The target was an RCK C-terminal domain-containing protein from Actinomycetes, possibly just one domain of it. The site centred on a partly helical stretch bearing arginine and lysine side chains, flanked by another helix and a proline-containing loop. The binder was an antibody Fv, with its heavy chain (HC) and light chain (LC) each numbered sequentially.

Target: MKSGRRIGVVAHRDGDIDLIVSKLEDPDACAAQVALTTDEAAVLANLLGAPQLVSRLNDDHRDMPGITTRQLPISDDSPYSGRTLGETQMRTRTKVSIVAVMRAGQLSPSPGPDFTFTAGDLLVVVGTPDGLDAAAKILTHG

Starting design: VH: QVQLQQSGAELMKPGASVKISCKATGYDVADYQMAWVKQRPGHGLEWIGEIVAEFDLINYNEKFKGKATFTADTSSNTAYMQLSSLTSEDSAVYYCARGGDGDSGFEYWGQGTTLTVSS VL: DIQMTQTTSSLSASLGDRVTISCRASQDIIKNLNWYQQKPDGTVKLLIYYASYLLSGVPSRFSGSGSGTDYSLTISNLEQEDIATYFCQQDFSLSDTFGGGTKLEIK

Backbone model:
């Protein structure tokens, strides 16, 4: 780490994960240990990975004024949890493109219309601000 | 059955305006995009833009900003495109088209409206 | 804007032939590519979306393939009703664009 701290991950057989952070003054000493369930670890992986992808996509779109990139989650109560990308009609209703999905830290680039969402997915979407606002409403309310 | 029925052919003078209609049946015109496409003789298809009435989203091809104006009337279930300040370059067949149910491309097309602009 | 190029403007083939129509994008469109058929009477139909998905009701002799900048439409076992002009279209960018079209004739 830039700070000089070391970070470690201990994976258990039941899928639980311990996140371990060293002390700044002594990298071999434990400053914090955080137990994560499998689901909590998946959410953390998405949160760590998604901003880097968004930064790269914004760099790639610098020649396309009025276009930006946003992260939109599939919540537990989203009407699209368990349903496909095509069923959102996202492009047809908002002109927004879903260019990637982050699931448990894994990137699925260029998802097709048959891609099935699950709760906890983090969608990387590209469009105009108004289109992205509409996309967020669709994913929340249907 | 989803169907798009366009208004009839138009013969117009330069400088005039024209309004082409696209009546939708089988669905609510507000719920889906309505795109407009131009085809000049000997040319390919050219996307003019789209309206999504549900979200008040209107996107114009930059080439047609100031030329084309889109509206939708939910009470008559009809979309409209107005073309202003007509020139001979506006002579074409104009199509309305709707995106598909599975977020496919333009699955449904109107029959086309021929516009002739002559002095 | 993303330019879509169909270098072949006209193509002649015999009934029963396999025909391939090419389409090239000026940049990567990540399979956001649709194929349309326009009959001589002006009727336009969607055949293929997302590069390779066959629209319901379209004959299985039509197929699409490609990725990146290079895409193709294949018609196997060509039939008389396939006389038409075929257009590719990208819907990746905010501003959709069509290729110039490929006119297919039966000799």
């Amino acid at each position: 780490m830039k700070s000089g701290r070391r970070i470690g991950v201990v994976a258990h057989r039941d899928g639980d994960i311990d996140l371990i952070v060293s002390k700044l003054e002594d990298p071999d000493a434990c400053a914090a240990q955080v137990a994560l369930t499998t689901d909590e670890a998946a959410v953390l992986a998405n949160l760590l990975g998604a901003p880097q992808l968004v930064s790269r996509l914004n760099d790639d779109h610098r020649d396309m004024p009025g276009i930006t990139t946003r992260q939109l989650p599939i919540s537990d109560d989203s009407p699209y949890s368990g349903r496909t990308l095509g069923e959102t009609q996202m492009r047809t209703r908002t002109k927004v493109s879903i260019v990637a999905v982050m699931r448990a830290g894994q990137l699925s680039p260029s998802p097709g219309p048959d891609f099935t969402f699950t709760a906890g997915d983090l969608l990387v979407v590209v469009g105009t601000p108004d289109g992205l606002d509409a996309a967020a409403k669709i994913l929340t309310h249907g | 059955q989803v169907q798009l029925q366009q208004s009839g052919a138009e013969l117009m003078k330069p400088g005039a305006s024209v309004k082409i209609s696209c009546k939708a049946t089988g669905y609510d015109v507000a719920d889906y995009q309505m795109a407009w496409v131009k085809q000049r003789p000997g040319h390919g298809l050219e996307w003019i833009g789209e309206i999504v009435a549900e979200f008040d989203l209107i996107n114009y091809n930059e080439k047609f900003k100031g030329k084309a104006t889109f509206t939708a009337d939910t009470s008559s279930n009809t979309a409209y495109m107005q073309l202003s300040s007509l020139t001979s370059e506006d002579s074409a067949v104009y199509y309305c088209a709707r995106g598909g149910d599975g977020d496919s491309g333009f699955e449904y097309w109107g029959q086309g409206t021929t516009l002739t602009v002559s002095s | 804007d993303i330019q879509m190029t169909q270098t072949t403007s006209s193509l002649s083939a015999s009934l029963g032939d396999r025909v391939t129509i090419s389409c090239r994008a000026s940049q990567d469109i990540i399979k956001n590519l649709n194929w349309y058929q326009q009959k001589p009477d002006g009727t336009v139909k969607l055949l293929i979306y997302y590069a390779s998905y066959l629209l319901s009701g379209v004959p299985s002799r039509f197929s699409g393939s490609g990725s990146g900048t290079d895409y193709s439409l294949t018609i196997s076992n060509l039939e008389q009703e396939d006389i038409a002009t075929y257009f590719c279209q990208q819907d990746f960018s905010l501003s959709d664009t069509f290729g110039g079209g490929t006119k297919l004739e039966i000799k």

Binder residues carry an HC or LC label here, and unlabelled residues belong to the target. All structures and changes in binding were predicted, not measured.

Trial 1 changed Q to E at HC position 33, which lay against T92, and N to E at LC position 32, which hydrogen-bonded to R91. The thing to know about this pair is that it left predicted binding about the same, so it was dropped. LC E32 formed a salt bridge with R91, perhaps only trading one polar contact for another.

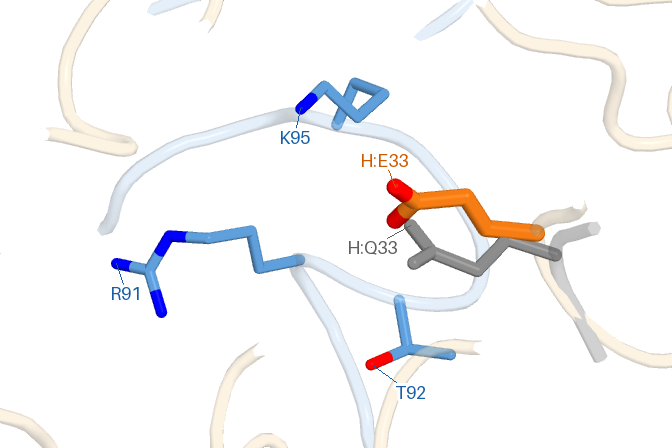
Q to E at HC position 33 near R91, T92 and K95, with the old side chain gray, the new one orange and target residues blue. These views use one predicted model apiece and draw its polar contacts as dashes; only those that persist from model to model count as bonds in the text.

Trial 2 changed E to V at HC position 50, a salt-bridge partner of K95, and Y to L at LC position 50, which met the S110–P113 loop. For this variant, predicted binding persisted roughly unchanged, and the working design stayed. HC V50 still lay against K95, while LC L50 only grazed R91 and P113, suggesting that both the salt bridge and the ring were dispensable.

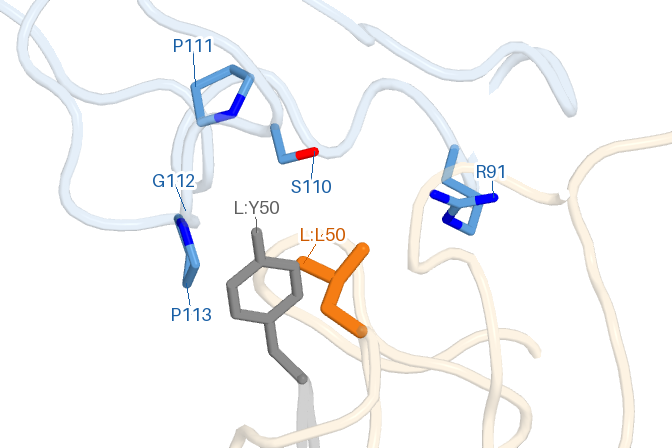
Y to L at LC position 50, with R91 and S110–P113.

Trial 3 made three HC edits: Y to F at position 32, D to E at 103 and S to P at 104. HC Y32 had touched Q89, HC D103 had hydrogen-bonded to R91 and T92, and HC S104 had brushed T92. In terms of predicted binding, this was a large step backward. The complex could not be modelled reliably, so no new contacts explained the loss.

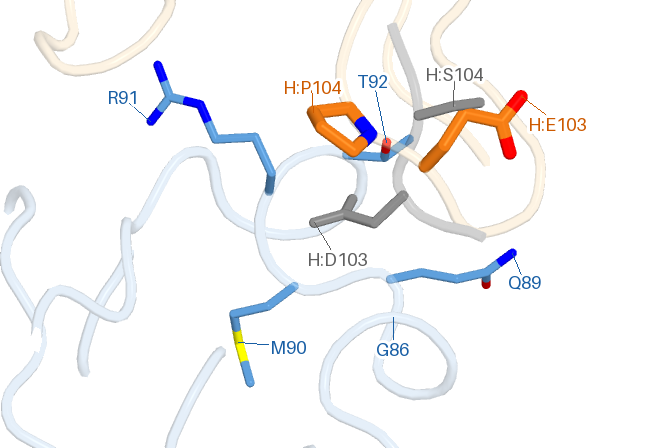
D to E at HC position 103 and S to P at 104, with G86 and Q89–T92.

Trial 4 changed F to M at HC position 106, which had no lasting target contact, and S to G at LC position 93, which grazed M64 and K95. Once these edits were made, the binder was expected to grip more tightly, and both entered the working design. Neither residue gained contacts, though LC F92 now met S97. The loops may have settled differently, but the cause was unclear.

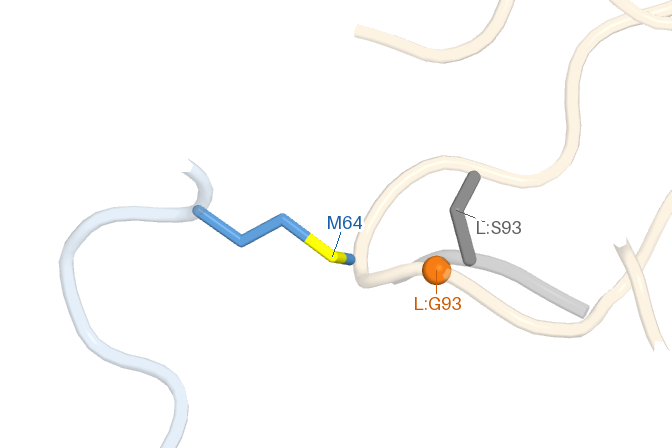
S to G at LC position 93, with M64.

Trial 5 changed Y to I at LC position 50 and Y to L at LC position 53. These tyrosines had covered the S110–D114 loop, hydrogen-bonding to its backbone and to D114, respectively. The pair weakened the predicted interaction and was dropped. Both replacements reached only P113, and HC D103 lost its hydrogen bonds to T92. Aliphatic side chains could not supply the tyrosines' polar contacts, which may have mattered.

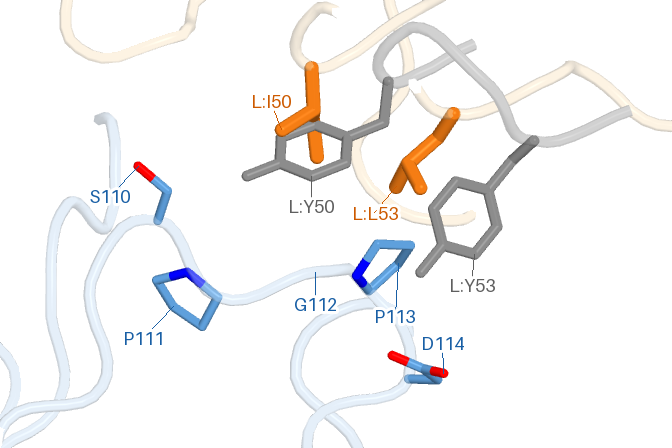
Y to I at LC position 50 and Y to L at 53, with S110–D114.

Trial 6 changed Y to E at LC position 53, beside P113 and D114, and L to Y at LC position 94, which rested on I67 and T128. For this variant, predicted binding deteriorated. LC E53 lost D114, plausibly because two acids pair poorly, and LC Y94 lost the hydrophobic contact with I67.

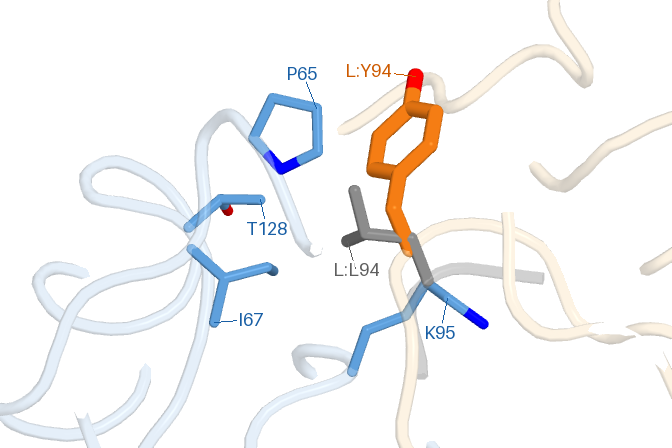
L to Y at LC position 94, with P65, I67, K95 and T128.

Trial 7 made three HC edits: F to K at position 55, L to T at 57 and D to T at 103. HC F55 had touched R93, A134 and I138, HC L57 had touched T94 and D130, and HC D103 had bonded to R91 and T92. Predicted binding fell far behind the working design. Only a glancing contact between HC T103 and T92 remained at these positions, so losing hydrophobic packing and hydrogen bonds together was the likely cause.

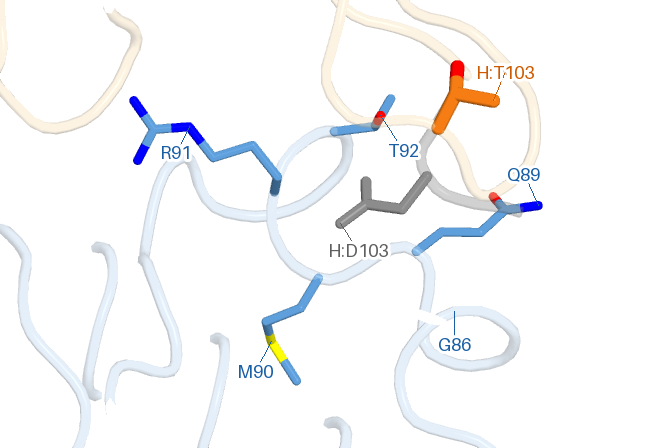
D to T at HC position 103, with G86 and Q89–T92.

Trial 8 changed E to Q at HC position 50, giving up its salt bridge with K95, and N to H at HC position 59, which barely reached K95. With these edits, the expected grip tightened, and both were carried forward. HC Q50 hydrogen-bonded to the T92 backbone and joined HC H59 and HC W47 against K95. Enclosing that lysine probably helped, while LC D96 still balanced its charge.

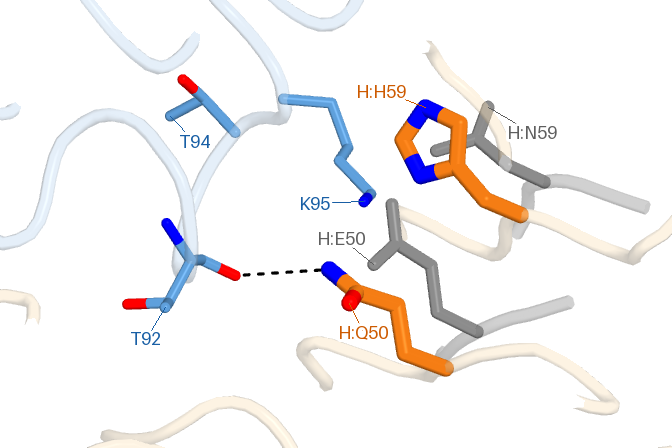
E to Q at HC position 50 and N to H at 59, with T92, T94 and K95.

Trial 9 changed D to E at both HC position 103, bonded to G86, R91 and T92, and LC position 96, paired with K95. The thing to know about these edits is that they weakened the predicted interaction. LC E96 kept its salt bridge, but HC E103 exchanged its bonds to R91 and T92 for one to the M90 backbone. The extra methylene probably misplaced the carboxylate.

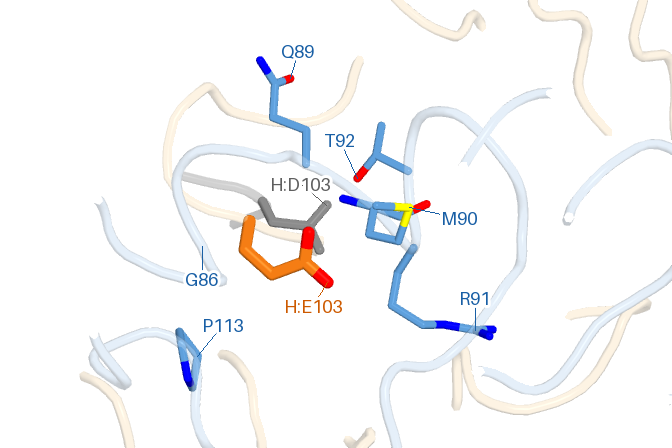
D to E at HC position 103, with G86, Q89–T92 and P113.

Trial 10 changed Q to S at HC position 33, F to W at HC position 55 and I to S at LC position 30. The old residues had touched T92, the A134/K137/I138 patch and, faintly, S110, respectively. Computed binding declined. HC S33 bonded to the T92 backbone as HC Q50 lost its bond there, and HC W55 found no new partners. No single cause stood out.

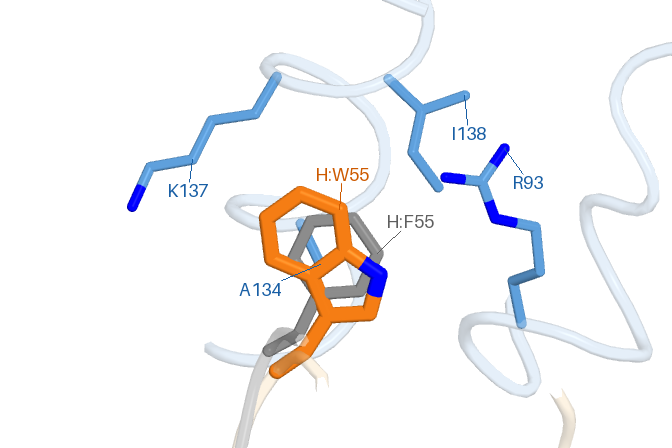
F to W at HC position 55, with R93, A134, K137 and I138.

Trial 11 changed F to Y at HC position 55, on that same patch, and D to F at LC position 96, the salt-bridge partner of K95. In terms of predicted binding, this was a step backward. HC Y55 hydrogen-bonded to R93, but HC E54 lost its salt bridge there. LC F96 touched K95 without offsetting its charge. Either lost pairing could have been costly.

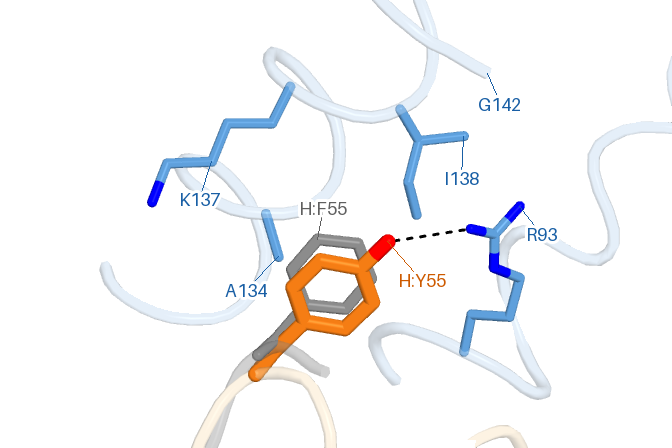
F to Y at HC position 55, with R93, A134, K137, I138 and G142.

Trial 12 changed Q to L at HC position 33, against T92, along with F to L at LC position 92 and G to D at LC position 93, whose backbones both bonded to R91. The binder was then expected to grip far more loosely. The LC backbone bonds moved to S97 and K95, and HC Q50 lost its bond to T92, suggesting an unfavorable shift across the interface.

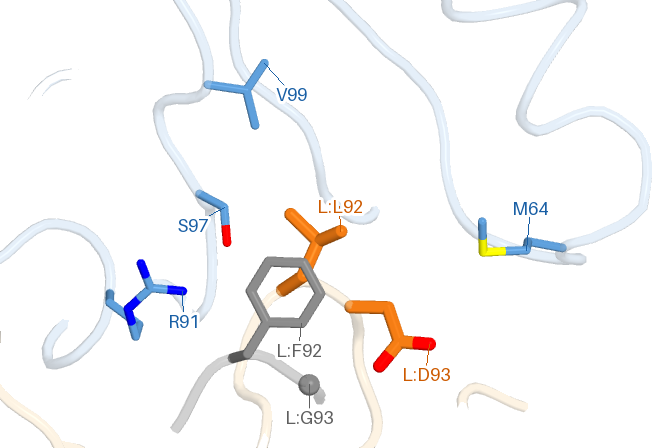
F to L at LC position 92 and G to D at 93, with M64, R91, S97 and V99.

Trial 13 changed L to E at HC position 57, D to S at HC position 101 and G to A at LC position 93. HC L57 had rested on T94, D130 and G131, HC D101 had skimmed G86, E87 and Q89, and LC G93 had bonded to R91. The set greatly weakened the predicted interaction. HC E57 sat close to D130, probably repelling it, and LC A93 touched M64 instead of R91.

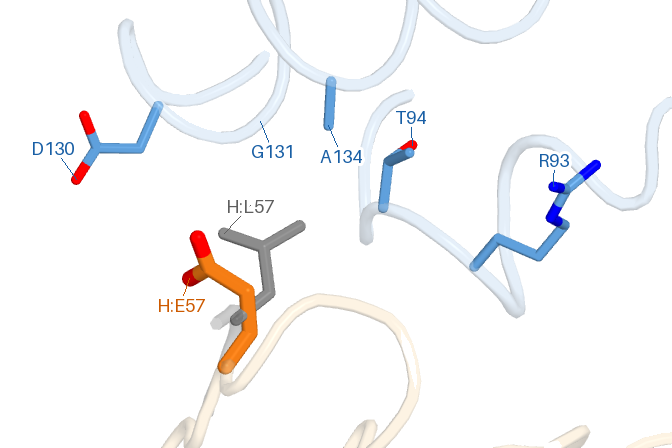
L to E at HC position 57, with R93, T94, D130, G131 and A134.

Trial 14 changed Y to K at LC position 53, beside P113 and D114, and L to I at LC position 94, on I67 and T128. Predicted binding held about level, and the working design stayed. LC K53 kept P113 and formed a salt bridge with D114, while LC I94 kept I67. Preserving those partners may explain the contrast with trial 6.

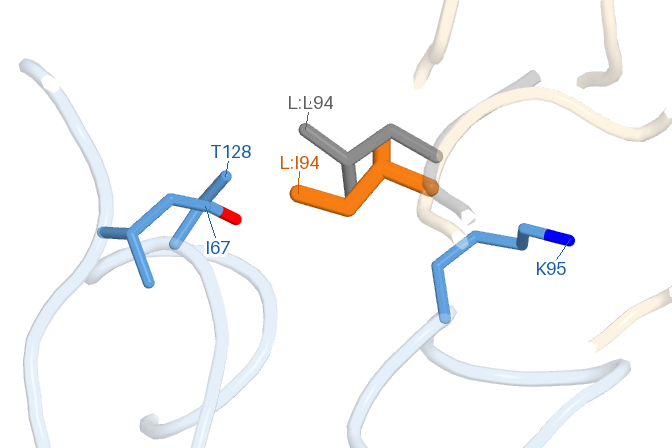
L to I at LC position 94, with I67, K95 and T128.

Trial 15 changed G to D at HC position 105, I to N at LC position 30 and F to H at LC position 92. The first two had grazed T92 and S110, respectively, and the third had a backbone bond to R91. In terms of predicted binding, this was an improvement, and all three were kept. HC D105 packed against T92, LC N30 hydrogen-bonded to S110 and LC N32 bonded to R91. These gains probably outweighed the lighter contact at LC H92.

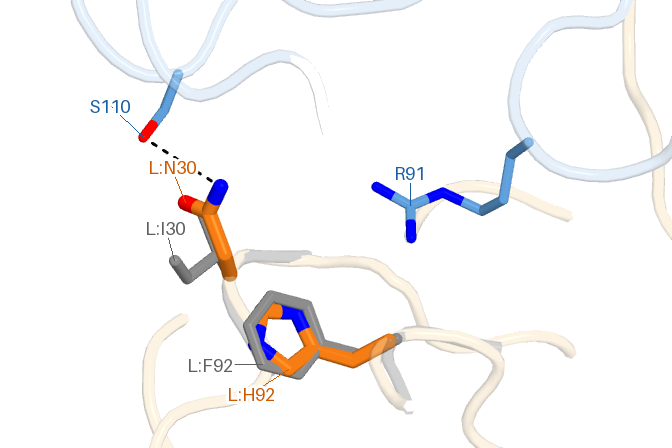
F to H at LC position 92 and I to N at 30, with R91 and S110.

Trial 16 changed D to E at HC position 103, bonded to G86 and M90–T92, and G to F at LC position 93, which just reached K95. With this pair, the expected grip became far looser. LC F93 packed against M64, I67, S97 and V126, but HC E103 retained a hydrogen bond only to R91. The added hydrophobic contact apparently could not compensate.

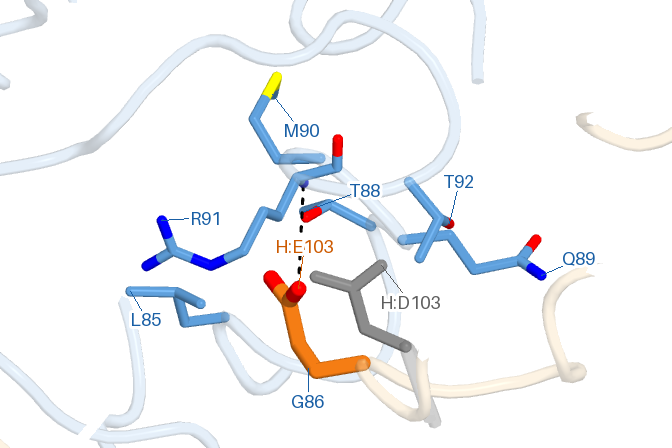
D to E at HC position 103, with L85, G86 and T88–T92.

Trial 17 changed F to L at HC position 55, on A134, K137 and I138, and D to E at HC position 103, within the same hydrogen-bond network. The pair weakened the predicted interaction. HC L55 exchanged K137 for R93, and HC E103 gained a salt bridge with R91 but lost G86, M90 and T92. Again, charge seemed a poor substitute for fit.

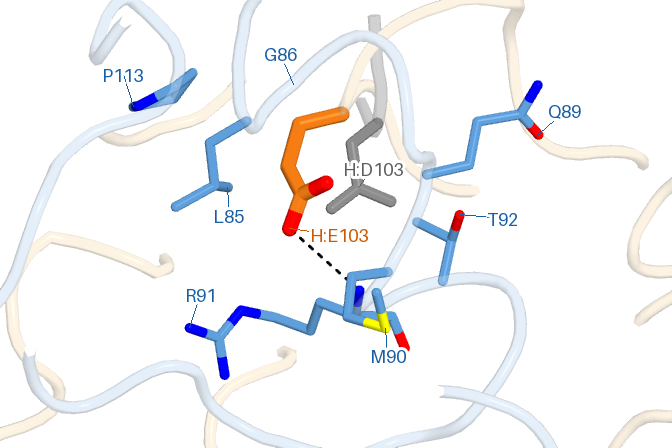
D to E at HC position 103, with L85, G86, Q89–T92 and P113.

The best design combined the edits of trials 4, 8 and 15. It was predicted to bind far better than the start, with a confidently modelled interface.

Final design: VH: QVQLQQSGAELMKPGASVKISCKATGYDVADYQMAWVKQRPGHGLEWIGQIVAEFDLIHYNEKFKGKATFTADTSSNTAYMQLSSLTSEDSAVYYCARGGDGDSDMEYWGQGTTLTVSS VL: DIQMTQTTSSLSASLGDRVTISCRASQDINKNLNWYQQKPDGTVKLLIYYASYLLSGVPSRFSGSGSGTDYSLTISNLEQEDIATYFCQQDHGLSDTFGGGTKLEIK

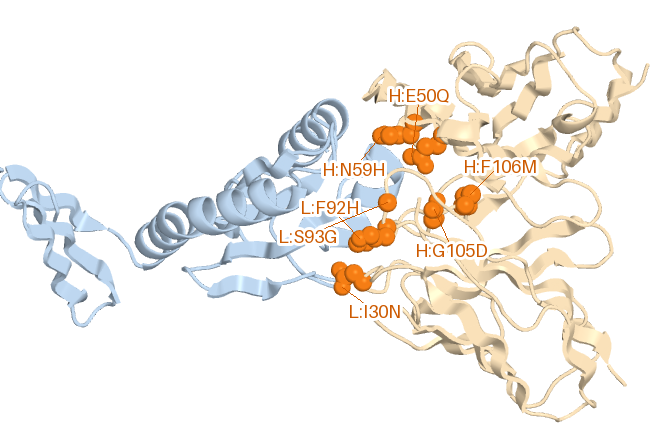
The final complex, with the target pale blue, the binder pale orange and side chains that differ from the start as orange spheres.

Because edits always came in groups, the lessons for single positions remained inferences. The predictions favored a short acid at HC D103, hydrogen-bonded to the M90–T92 backbone, with HC D105 beside T92. Around K95, they favored neutral HC Q50 and HC H59, with LC D96 supplying the countercharge. Hydrophobic side chains suited HC F55 on A134 and I138, HC L57 by T94, and LC position 94, where L or I met I67. Polar partners suited the remaining contacts: HC E54 for R93, LC N32 for R91, LC N30 for S110, and Y or K at LC position 53 for D114.

The predictions argued against lengthening HC D103, replacing HC F55, putting acids beside D114 or D130, and exchanging LC G93 for A, D or F.